Tuning a minibinder against an oyster C-type lectin domain

The target is a C-type lectin domain-containing protein from Ostreidae, the oyster family: MPSTGIQAYGFNFIGSCTQQGFYISYDGRMCFKYFYSSTPLPKETVLANCQQYGAELLLLDTPQRRNYFLQTRTQSEANGHVGLSDIQEEGAWVWDNGCPLDGNTTMNMFDNEDDRYGCPAANCVAAVTQTGTLIFEDFCCDSIKHWYCAIHF

The starting design is a 68-residue minibinder: MRLLEIPDPEERRRFLRERIDEIAAGNGEEHMPIAREVLAQFEANPDDEQVLRNAGYTIDRMLEEARQ

Backbone model:
């Protein structure tokens, strides 16, 4: 029997995370893993790749998730796409779980130069770590090479 | 002291084991299923930077709760 502190969400267990090589948070509420493709992929293919692990794109919608990510990712991981987009309404950034990007995060963590990435609309987001801080940069949704899959509990 | 700051692999293993033992002895029994999985990941790849960062951070957070 699992002890207190383990929470199952549908088919997810701690063993499922670690058996797949994902890294688990101390409270058991999230695990994540970095992925790479040599071929640029559209967002829908990246999402399908995460779904093969029972995962989705990483959500950094809470300070706890952002801090865990910052403390555990390595320098060898490239800036990777996460589950934040403005596909439904340009300029209205929303996490894939439906939570809007809060105003403080937008003002302090987001680069507003969205037309500099070689596509007509940069509606997808990479998590960028520079000088020990987390920054969100908009990127093209049709040419993703680096991303994070996560299981959120 | 962070786990990845310890250069000797046997000292890293002992340091991690002692912290997990302290979690179990304190108010951290609820963390033990996760702590065991984290230890297993460490033992499989004890020199990998990602493993060290995750194990170090996760076990330290559990220990902070176990001491309360």
């Amino acid at each position: 029997m699992p002890s207190t502190g383990i929470q199952a969400y549908g088919f997810n267990f701690i063993g499922s995370c670690t058996q797949q090589g994902f890294y688990i948070s101390y409270d058991g509420r999230m695990c994540f893993k970095y992925f790479y493709s040599s071929t640029p992929l559209p967002k829908e293919t990246v999402l399908a790749n995460c779904q093969q692990y029972g995962a989705e794109l990483l959500l950094l919608d809470t300070p706890q998730r952002r801090n865990y990510f910052l403390q555990t990712r390595t320098q060898s991981e490239a800036n990777g796409h996460v589950g934040l987009s403005d596909i439904q309404e340009e300029g209205a950034w929303v996490w894939d779980n439906g939570c809007p990007l809060d105003g403080n995060t937008t003002m302090n963590m987001f680069d507003n130069e969205d037309d500099r990435y070689g596509c007509p609309a940069a509606n997808c987001v990479a998590a960028v770590t520079q000088t020990g801080t987390l920054i969100f940069e908009d990127f093209c949704c049709d040419s993703i090479k680096h991303w994070y899959c996560a299981i959120h509990f | 002291m962070r786990l990845l700051e310890i250069p000797d692999p046997e000292e890293r293993r002992r340091f991690l084991r002692e912290r997990i033992d302290e979690i179990a002895a304190g108010n951290g029994e609820e963390h033990m299923p996760i702590a065991r999985e984290v230890l297993a990941q460490f033992e499989a790849n004890p020199d990998d930077e990602q493993v060290l960062r995750n194990a170090g951070y996760t076990i330290d957070r559990m220990l902070e709760e176990a001491r309360q």

The binder meets the target with its second and third helices. Helix 2 lies against target residues including I14, T18 and I24. Helix 3 runs from target T72 and T74, past the rings of Y23 and Y68, to Y26. All structures and binding outcomes here are computed predictions, and none comes from an assay.

Each mutant is made from the best design so far, the incumbent, and is compared with it. Substitutions are always in the binder.

Q: E29 and E30, on binder helix 2, have no steady contact with the target. Is there any binding penalty from E29→Q and E30→L?

A: Yes, a penalty is predicted, and the starting design stays. Neither new side chain engages the target steadily, so the contacts don't explain it.

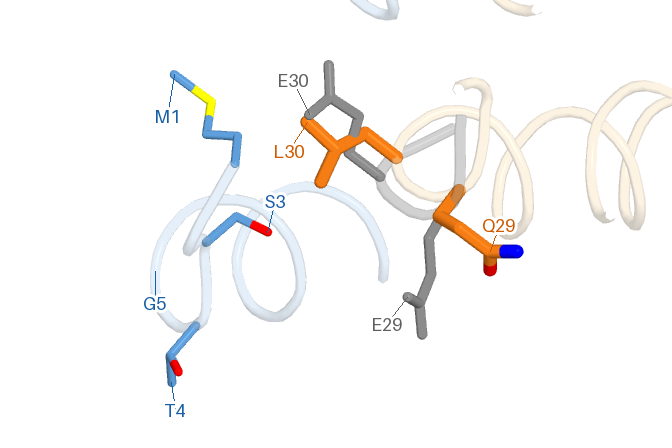
E29→Q and E30→L, with old side chains in gray, new ones in orange, and target M1, S3, T4 and G5 in blue. Only one of the repeated predictions is pictured each time, with dashes for its possible hydrogen bonds; the text follows the consensus of the predictions, so the two can differ.

Q: On helix 3, Q50 rests against target Y23 and T74 and hydrogen-bonds to the backbone of T72 and T74. Binder V51 also touches Y23. What are Q50→R and V51→T likely to do to binding?

A: Likely enhance it greatly, and this mutant becomes the incumbent. R50 forms a salt bridge with target E77, reaches F32 and keeps the bond to T72. Binder T51 and D48 both hydrogen-bond to target Y23. Pairing a long, positive side chain with an acidic one is a plausible source of the gain, though the two substitutions aren't separated here.

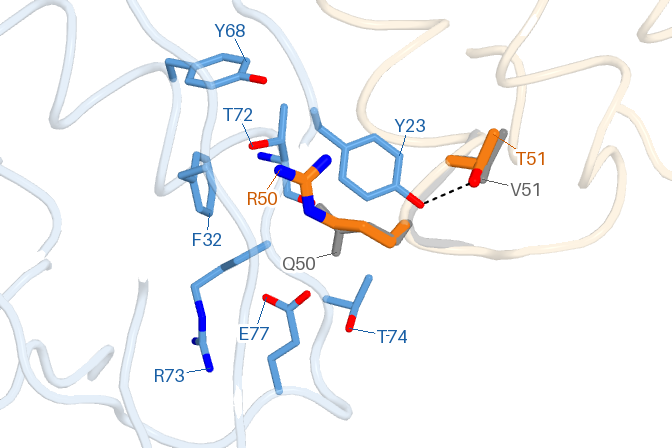
Q50→R and V51→T beside target Y23, F32, T72, T74 and E77.

Q: E37 touches target I14 and hydrogen-bonds to T18, R50 pairs with target E77, and R61 bonds to target Y26. How is binding affected by E37→H, R50→M and R61→L?

A: Very negatively, in the prediction, and the binder has no reliable placement. Methionine and leucine cannot replace the polar bonds of the arginines, which may loosen both ends of helix 3.

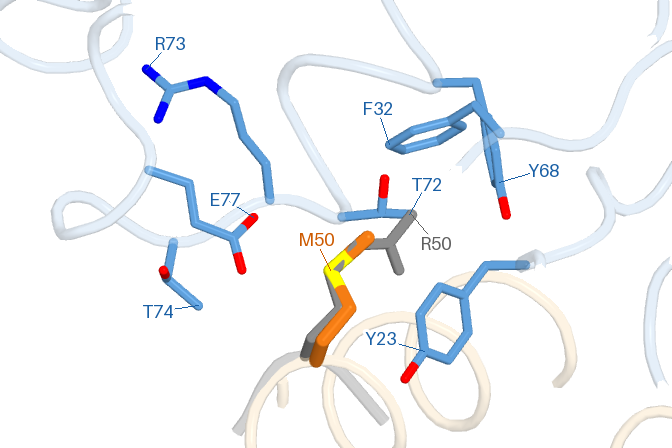
R50→M with target Y23, T72, T74 and E77.

Q: I34 nestles against target I14 and I24, and T58 against target Y26. Do I34→L and T58→F improve complementarity at the interface?

A: No, predicted binding worsens sharply, with no convincing complex to inspect. Leucine branches differently from isoleucine and phenylalanine is much larger than threonine, so either could spoil a close fit.

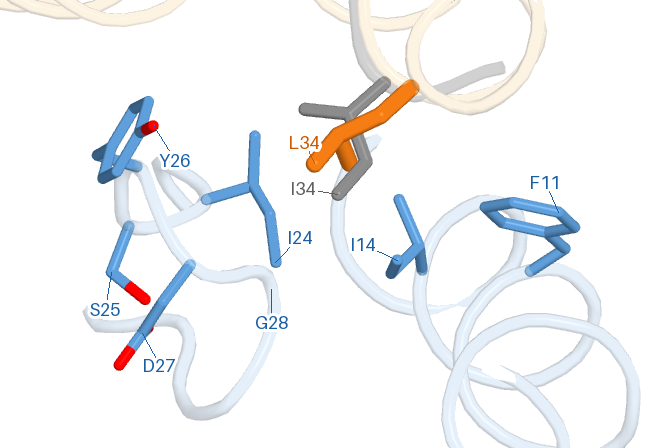
I34→L among target F11, I14, I24 and Y26.

Q: Q41 touches target T18 and Y23 and bonds to the F22 backbone. T51 and N54 both lie against target Y23, hydrogen-bonding to Y23 and Y68 respectively. Is binding gained or reduced with Q41→E, T51→Y and N54→Q?

A: Greatly reduced, by the computation, and the binder's position is uncertain. Glutamate lacks the amide hydrogens that glutamine can donate, and two larger side chains may crowd target Y23.

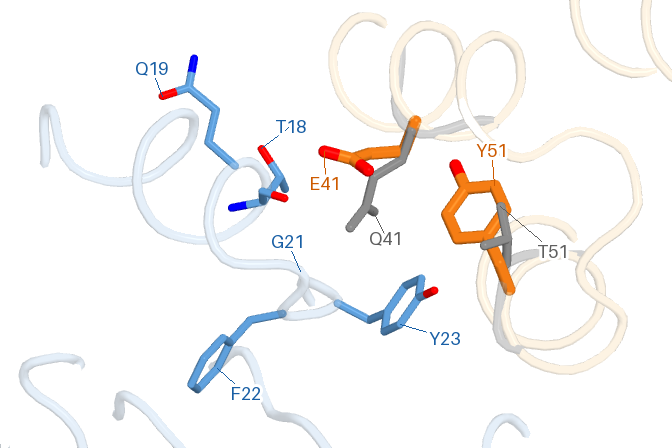
Q41→E and T51→Y, laid onto the earlier design's pose, with target T18, F22 and Y23.

Q: R50 holds the salt bridge to target E77, while Y57 bonds to target N67 and leans on Y68, Q71 and T72. Is the mutant with R50→F and Y57→H worth pursuing for binding?

A: No, it is predicted to bind far worse, without a clear docking arrangement. Phenylalanine cannot pair with the target's charge, and histidine may be too short to cover the surface that tyrosine does.

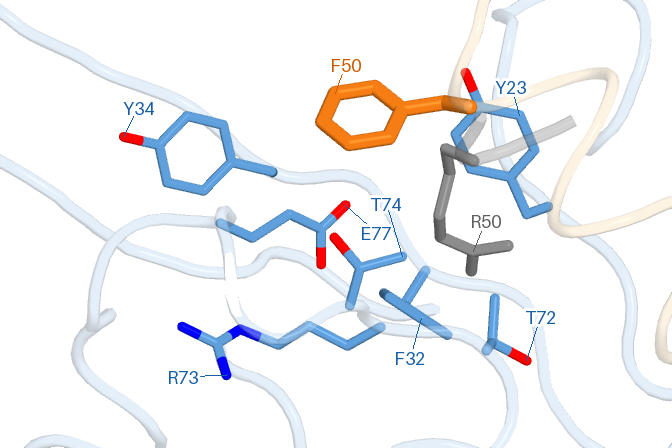
R50→F near target Y23, F32, T74 and E77.

Q: H31 and T58 both touch target Y26, from different helices. Is there any binding penalty from H31→F and T58→V?

A: None; the prediction is a bonus, and both substitutions carry forward. F31 and V58 stay against target Y26, and V58 also meets S25, although the hydrogen bonds from binder D48 and E65 disappear. More nonpolar surface around the tyrosine ring may be what helps.

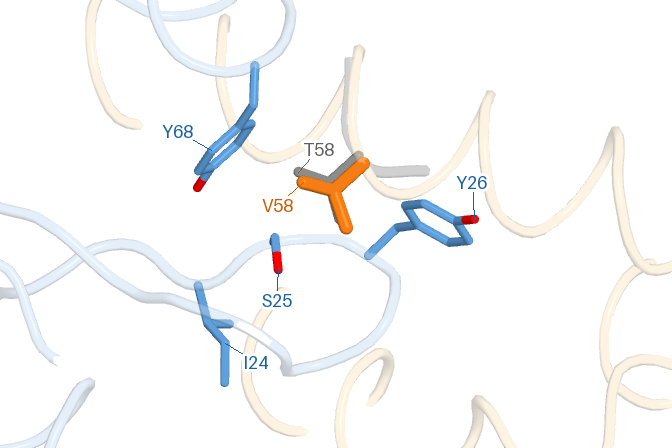
T58→V beside target I24, S25, Y26 and Y68.

Q: F31 now rests on target Y26, and N54 touches target Y23 while bonding to Y68. What are F31→K and N54→Y likely to do to binding?

A: Likely diminish it severely, and no dependable complex emerges. Lysine puts a flexible, charged chain where a ring sat, and tyrosine may be too big for the space by target Y23 and Y68.

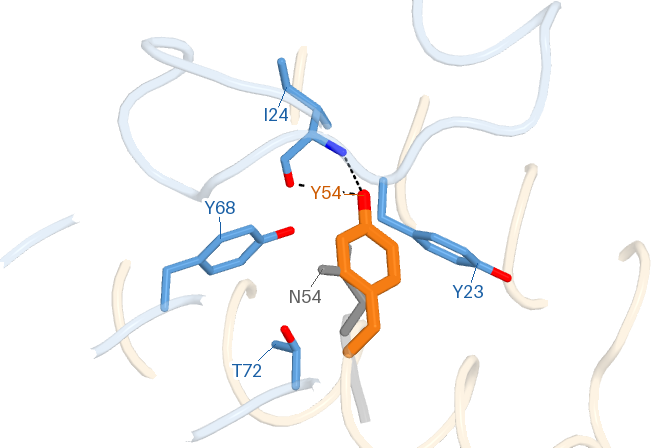
N54→Y with target Y23, I24, Y68 and T72.

Q: E37 touches target I14 and bonds to T18, T51 bonds to target Y23, and N54 contacts target Y23 and Y68. How is binding affected by E37→A, T51→V and N54→H?

A: Positively, in the model, making this the new incumbent. H54 lies against both tyrosines, keeps the bond to target Y68 and adds one to the I24 backbone. V51 returns to nonpolar contact with target Y23, while A37 only grazes target I14 and T18. Histidine's compact ring, with two nitrogens available for hydrogen bonds, looks well suited here, but this mutant can't apportion the credit.

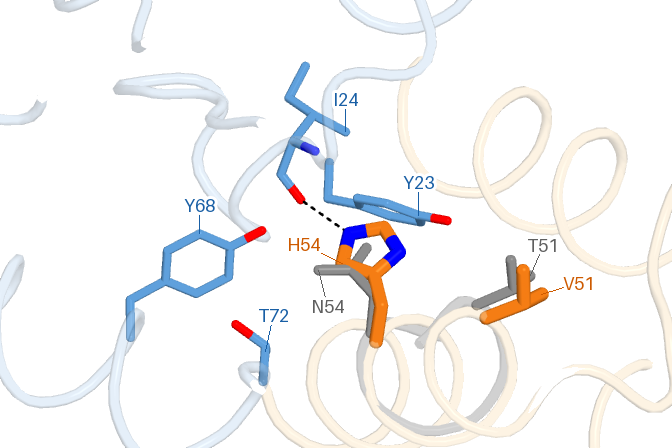
N54→H and T51→V with target Y23, I24, Y68 and T72.

Q: I34 sits against target I14 and I24, H54 bonds to target I24 and Y68, and M62 touches target Y26. Do I34→H, H54→M and M62→Y make the surfaces more complementary?

A: No, computed binding is much worse, and the binder can't be placed with confidence. Possible causes include a polar ring facing two isoleucines and the loss of the histidine's hydrogen bonds at position 54.

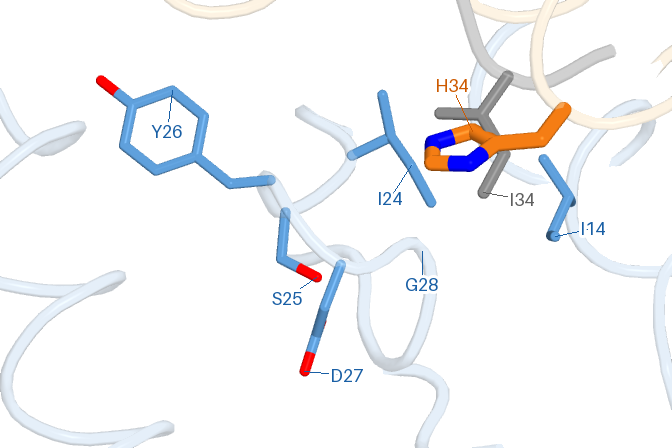
I34→H near target I14, I24, Y26 and D27.

Q: F31 touches target Y26, and R53 lies along target Q71, T72 and T74. Is binding gained or reduced with F31→I and R53→W?

A: Predicted binding is reduced by a lot. W53 bonds to the backbone of target Q71 and T72, but I31 has no lasting contact, and binder E49, R50 and V51 lose packing against target T74, T72 and Y23 respectively. The bulky tryptophan may displace its neighbors, so new hydrogen bonds need not mean a better interface.

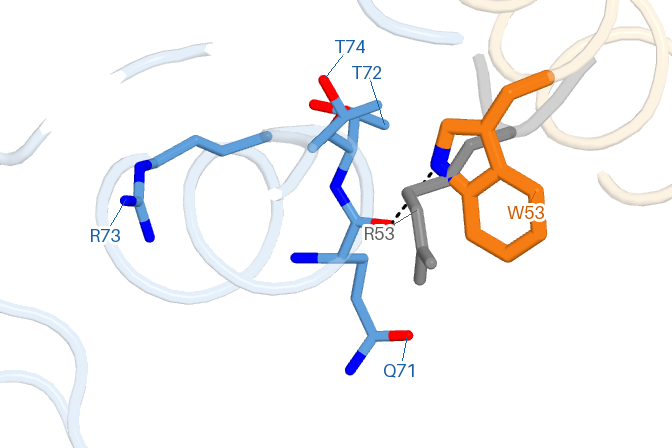
R53→W alongside target Q71, T72, R73 and T74.

Q: H54 contacts target Y23, I24 and Y68, and V58 touches target Y26. Is the mutant with H54→N and V58→T, both starting residues, worth pursuing for binding?

A: No, it is expected to bind worse. N54 still bonds to target Y68, but loses the packing against it and the bond to the I24 backbone. T58 still touches target Y26. This suggests that H54, V58 or both contribute to the earlier gains.

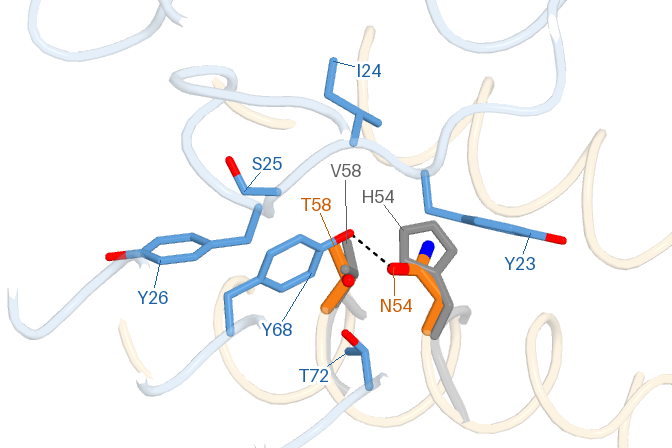
H54→N and V58→T with target Y23, I24, Y26 and Y68.

Q: E49 touches target T74, R50 pairs with target E77, and R61 bonds to target Y26. Is there any binding penalty from E49→N, R50→K and R61→Y?

A: None is predicted, and no bonus either, so the incumbent stays. K50 preserves the salt bridge and the bond to the target T72 backbone, Y61 both touches and bonds to target Y26, and N49 just brushes target T74. The replacements at 50 and 61 probably pass because they do the same jobs as the arginines.

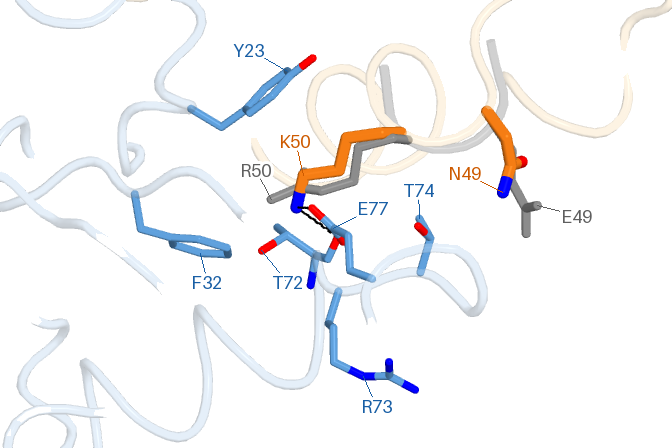
R50→K and E49→N near target Y23, T72, T74 and E77.

Q: Binder E5, in a loop, and R17, on helix 1, make no steady target contact, and A37 only skims target I14 and T18. What are E5→D, R17→L and A37→E likely to do to binding?

A: Likely nothing, and none is kept. E37 regains its packing and its hydrogen bond to target T18, which suggests that this bond is worth little, unless the other substitutions offset it.

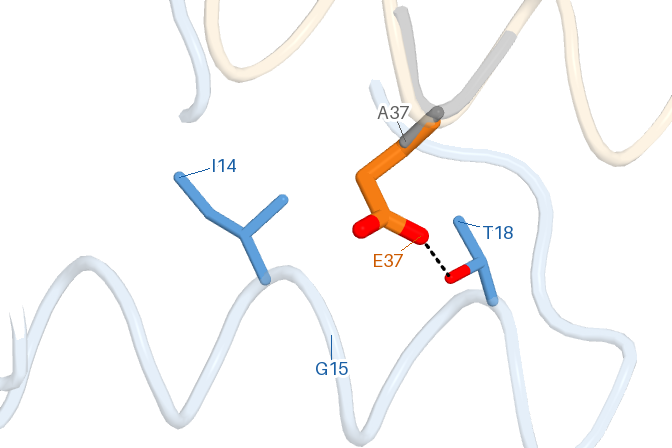
A37→E beside target I14, G15 and T18.

Q: F31 rests against target Y26, and E49 against target T74. How is binding affected by F31→W and E49→L?

A: Negatively, according to the prediction. Both new side chains keep the same partners, and binder R53 even gains bonds to the target backbone, so the contacts offer no clear explanation.

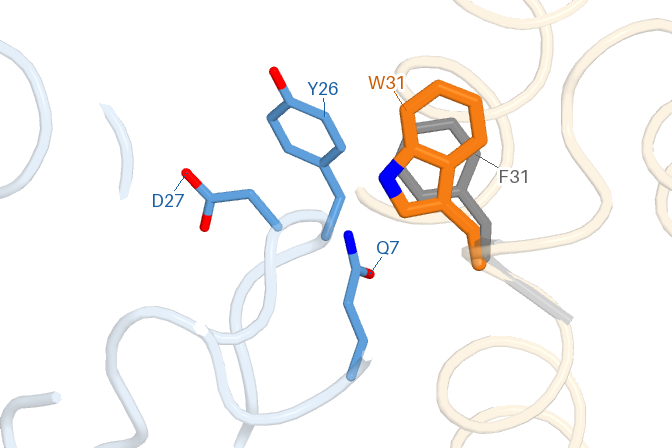
F31→W with target Q7, Y26 and D27.

Q: E49 touches target T74, and V58 touches target Y26. Do E49→H and V58→M improve the fit to the target?

A: No, modelled binding worsens. H49 stays on target T74 and M58 spreads across target I24, S25 and Y26, but binder Y57 loses its hydrogen bond to target N67. The longer methionine may nudge its neighbor. Losing the glutamate could also matter, although the mutant containing N49 tolerates that.

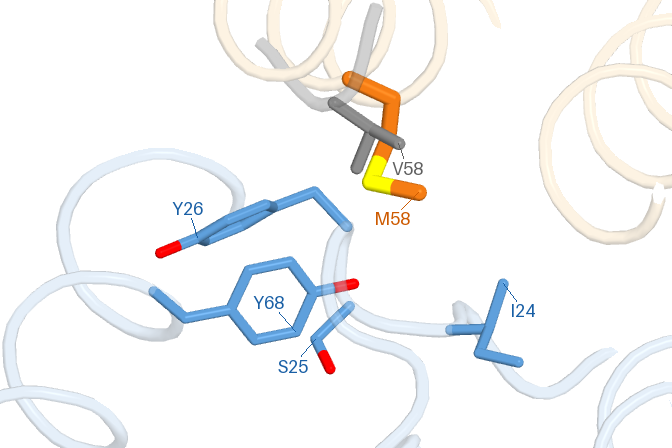
V58→M beside target I24, S25, Y26 and Y68.

Q: H54 hydrogen-bonds to target I24 and Y68, and E65 touches target Y26. Is binding gained or reduced with H54→P and E65→D?

A: Heavily reduced, in the prediction, with no trustworthy bound structure. Proline is the likelier culprit, since it disrupts helices and cannot make the histidine's side-chain bonds, but it isn't tested alone.

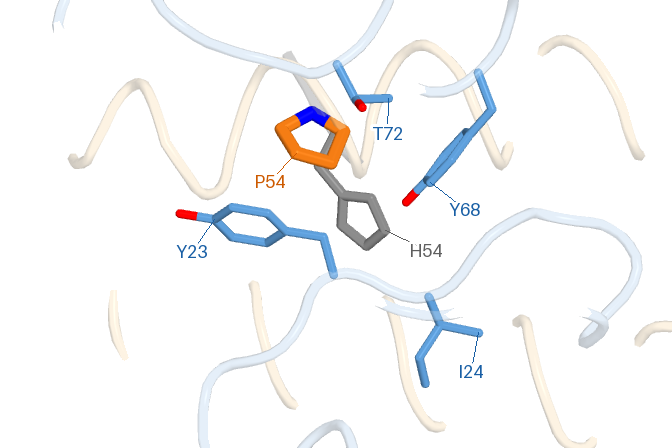
H54→P with target Y23, I24, Y68 and T72.

Q: A37 lies just within reach of target I14 and T18, R50 pairs with target E77, and E65 touches target Y26. Is the mutant with A37→K, R50→E and E65→K worth pursuing for binding?

A: No, its predicted binding is far worse. K37 touches target T18 and K65 stays on Y26, but E50 brings a negative charge close to target E77, and binder R61 loses its bond to Y26. Turning a salt bridge into a repulsion is probably a major cost.

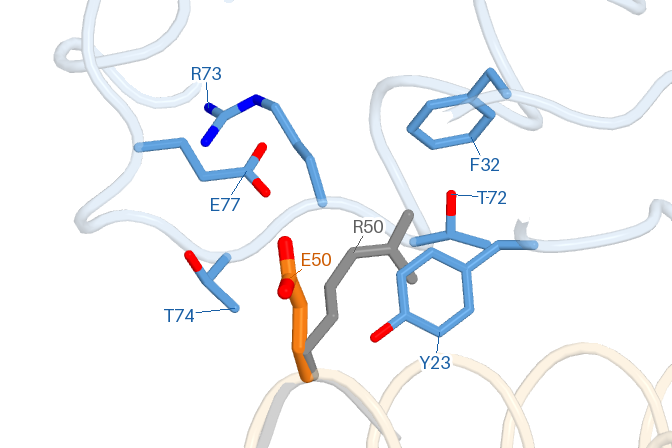
R50→E near target Y23, T72, T74 and E77.

The best design overall is therefore the incumbent formed by E37→A, T51→V and N54→H. It differs from the start by H31→F, E37→A, Q50→R, N54→H and T58→V, with position 51 back at valine. It is predicted to bind far better than the start, through a confidently modelled interface.

Its sequence is: MRLLEIPDPEERRRFLRERIDEIAAGNGEEFMPIARAVLAQFEANPDDERVLRHAGYVIDRMLEEARQ

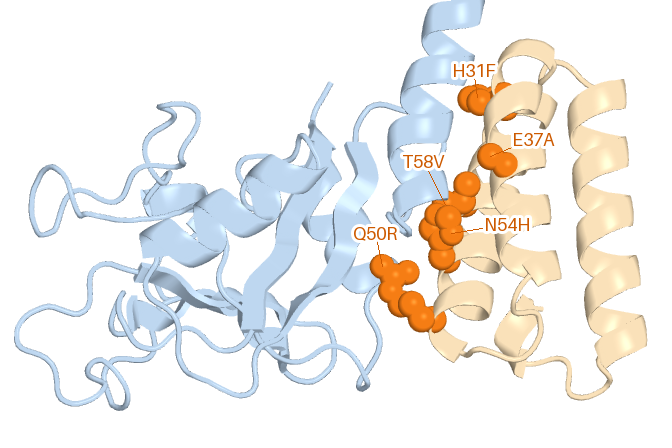
The final complex, with the target in pale blue, the binder in pale orange, and side chains that differ from the start as orange spheres.

So what does this target want from a binder? The predictions favor an interface carried mainly by helix 3, with a long, positive side chain at position 50 facing target E77. Arginine serves, and lysine appears to as well. At 54 they favor histidine, which fits against target Y23 and Y68 while bonding to Y68 and the I24 backbone. Beside it, position 51 does well with a small residue, valine or threonine. Around target Y26, the preferred combination is phenylalanine at 31, valine at 58 and a side chain at 61 that can both pack and hydrogen-bond, such as arginine or tyrosine.

Binder I34 covers the target's nonpolar I14 and I24, Q41 bonds to the target F22 backbone, and R53 and Y57 lie along target Q71 and T72. These are sensible to keep, although each is only ever changed along with other residues. Position 37 seems to accept alanine or glutamate. With the same caution about combined substitutions, the predictions argue against an acidic or nonpolar residue at 50, proline or tyrosine at 54, and large side chains at 51 and 58.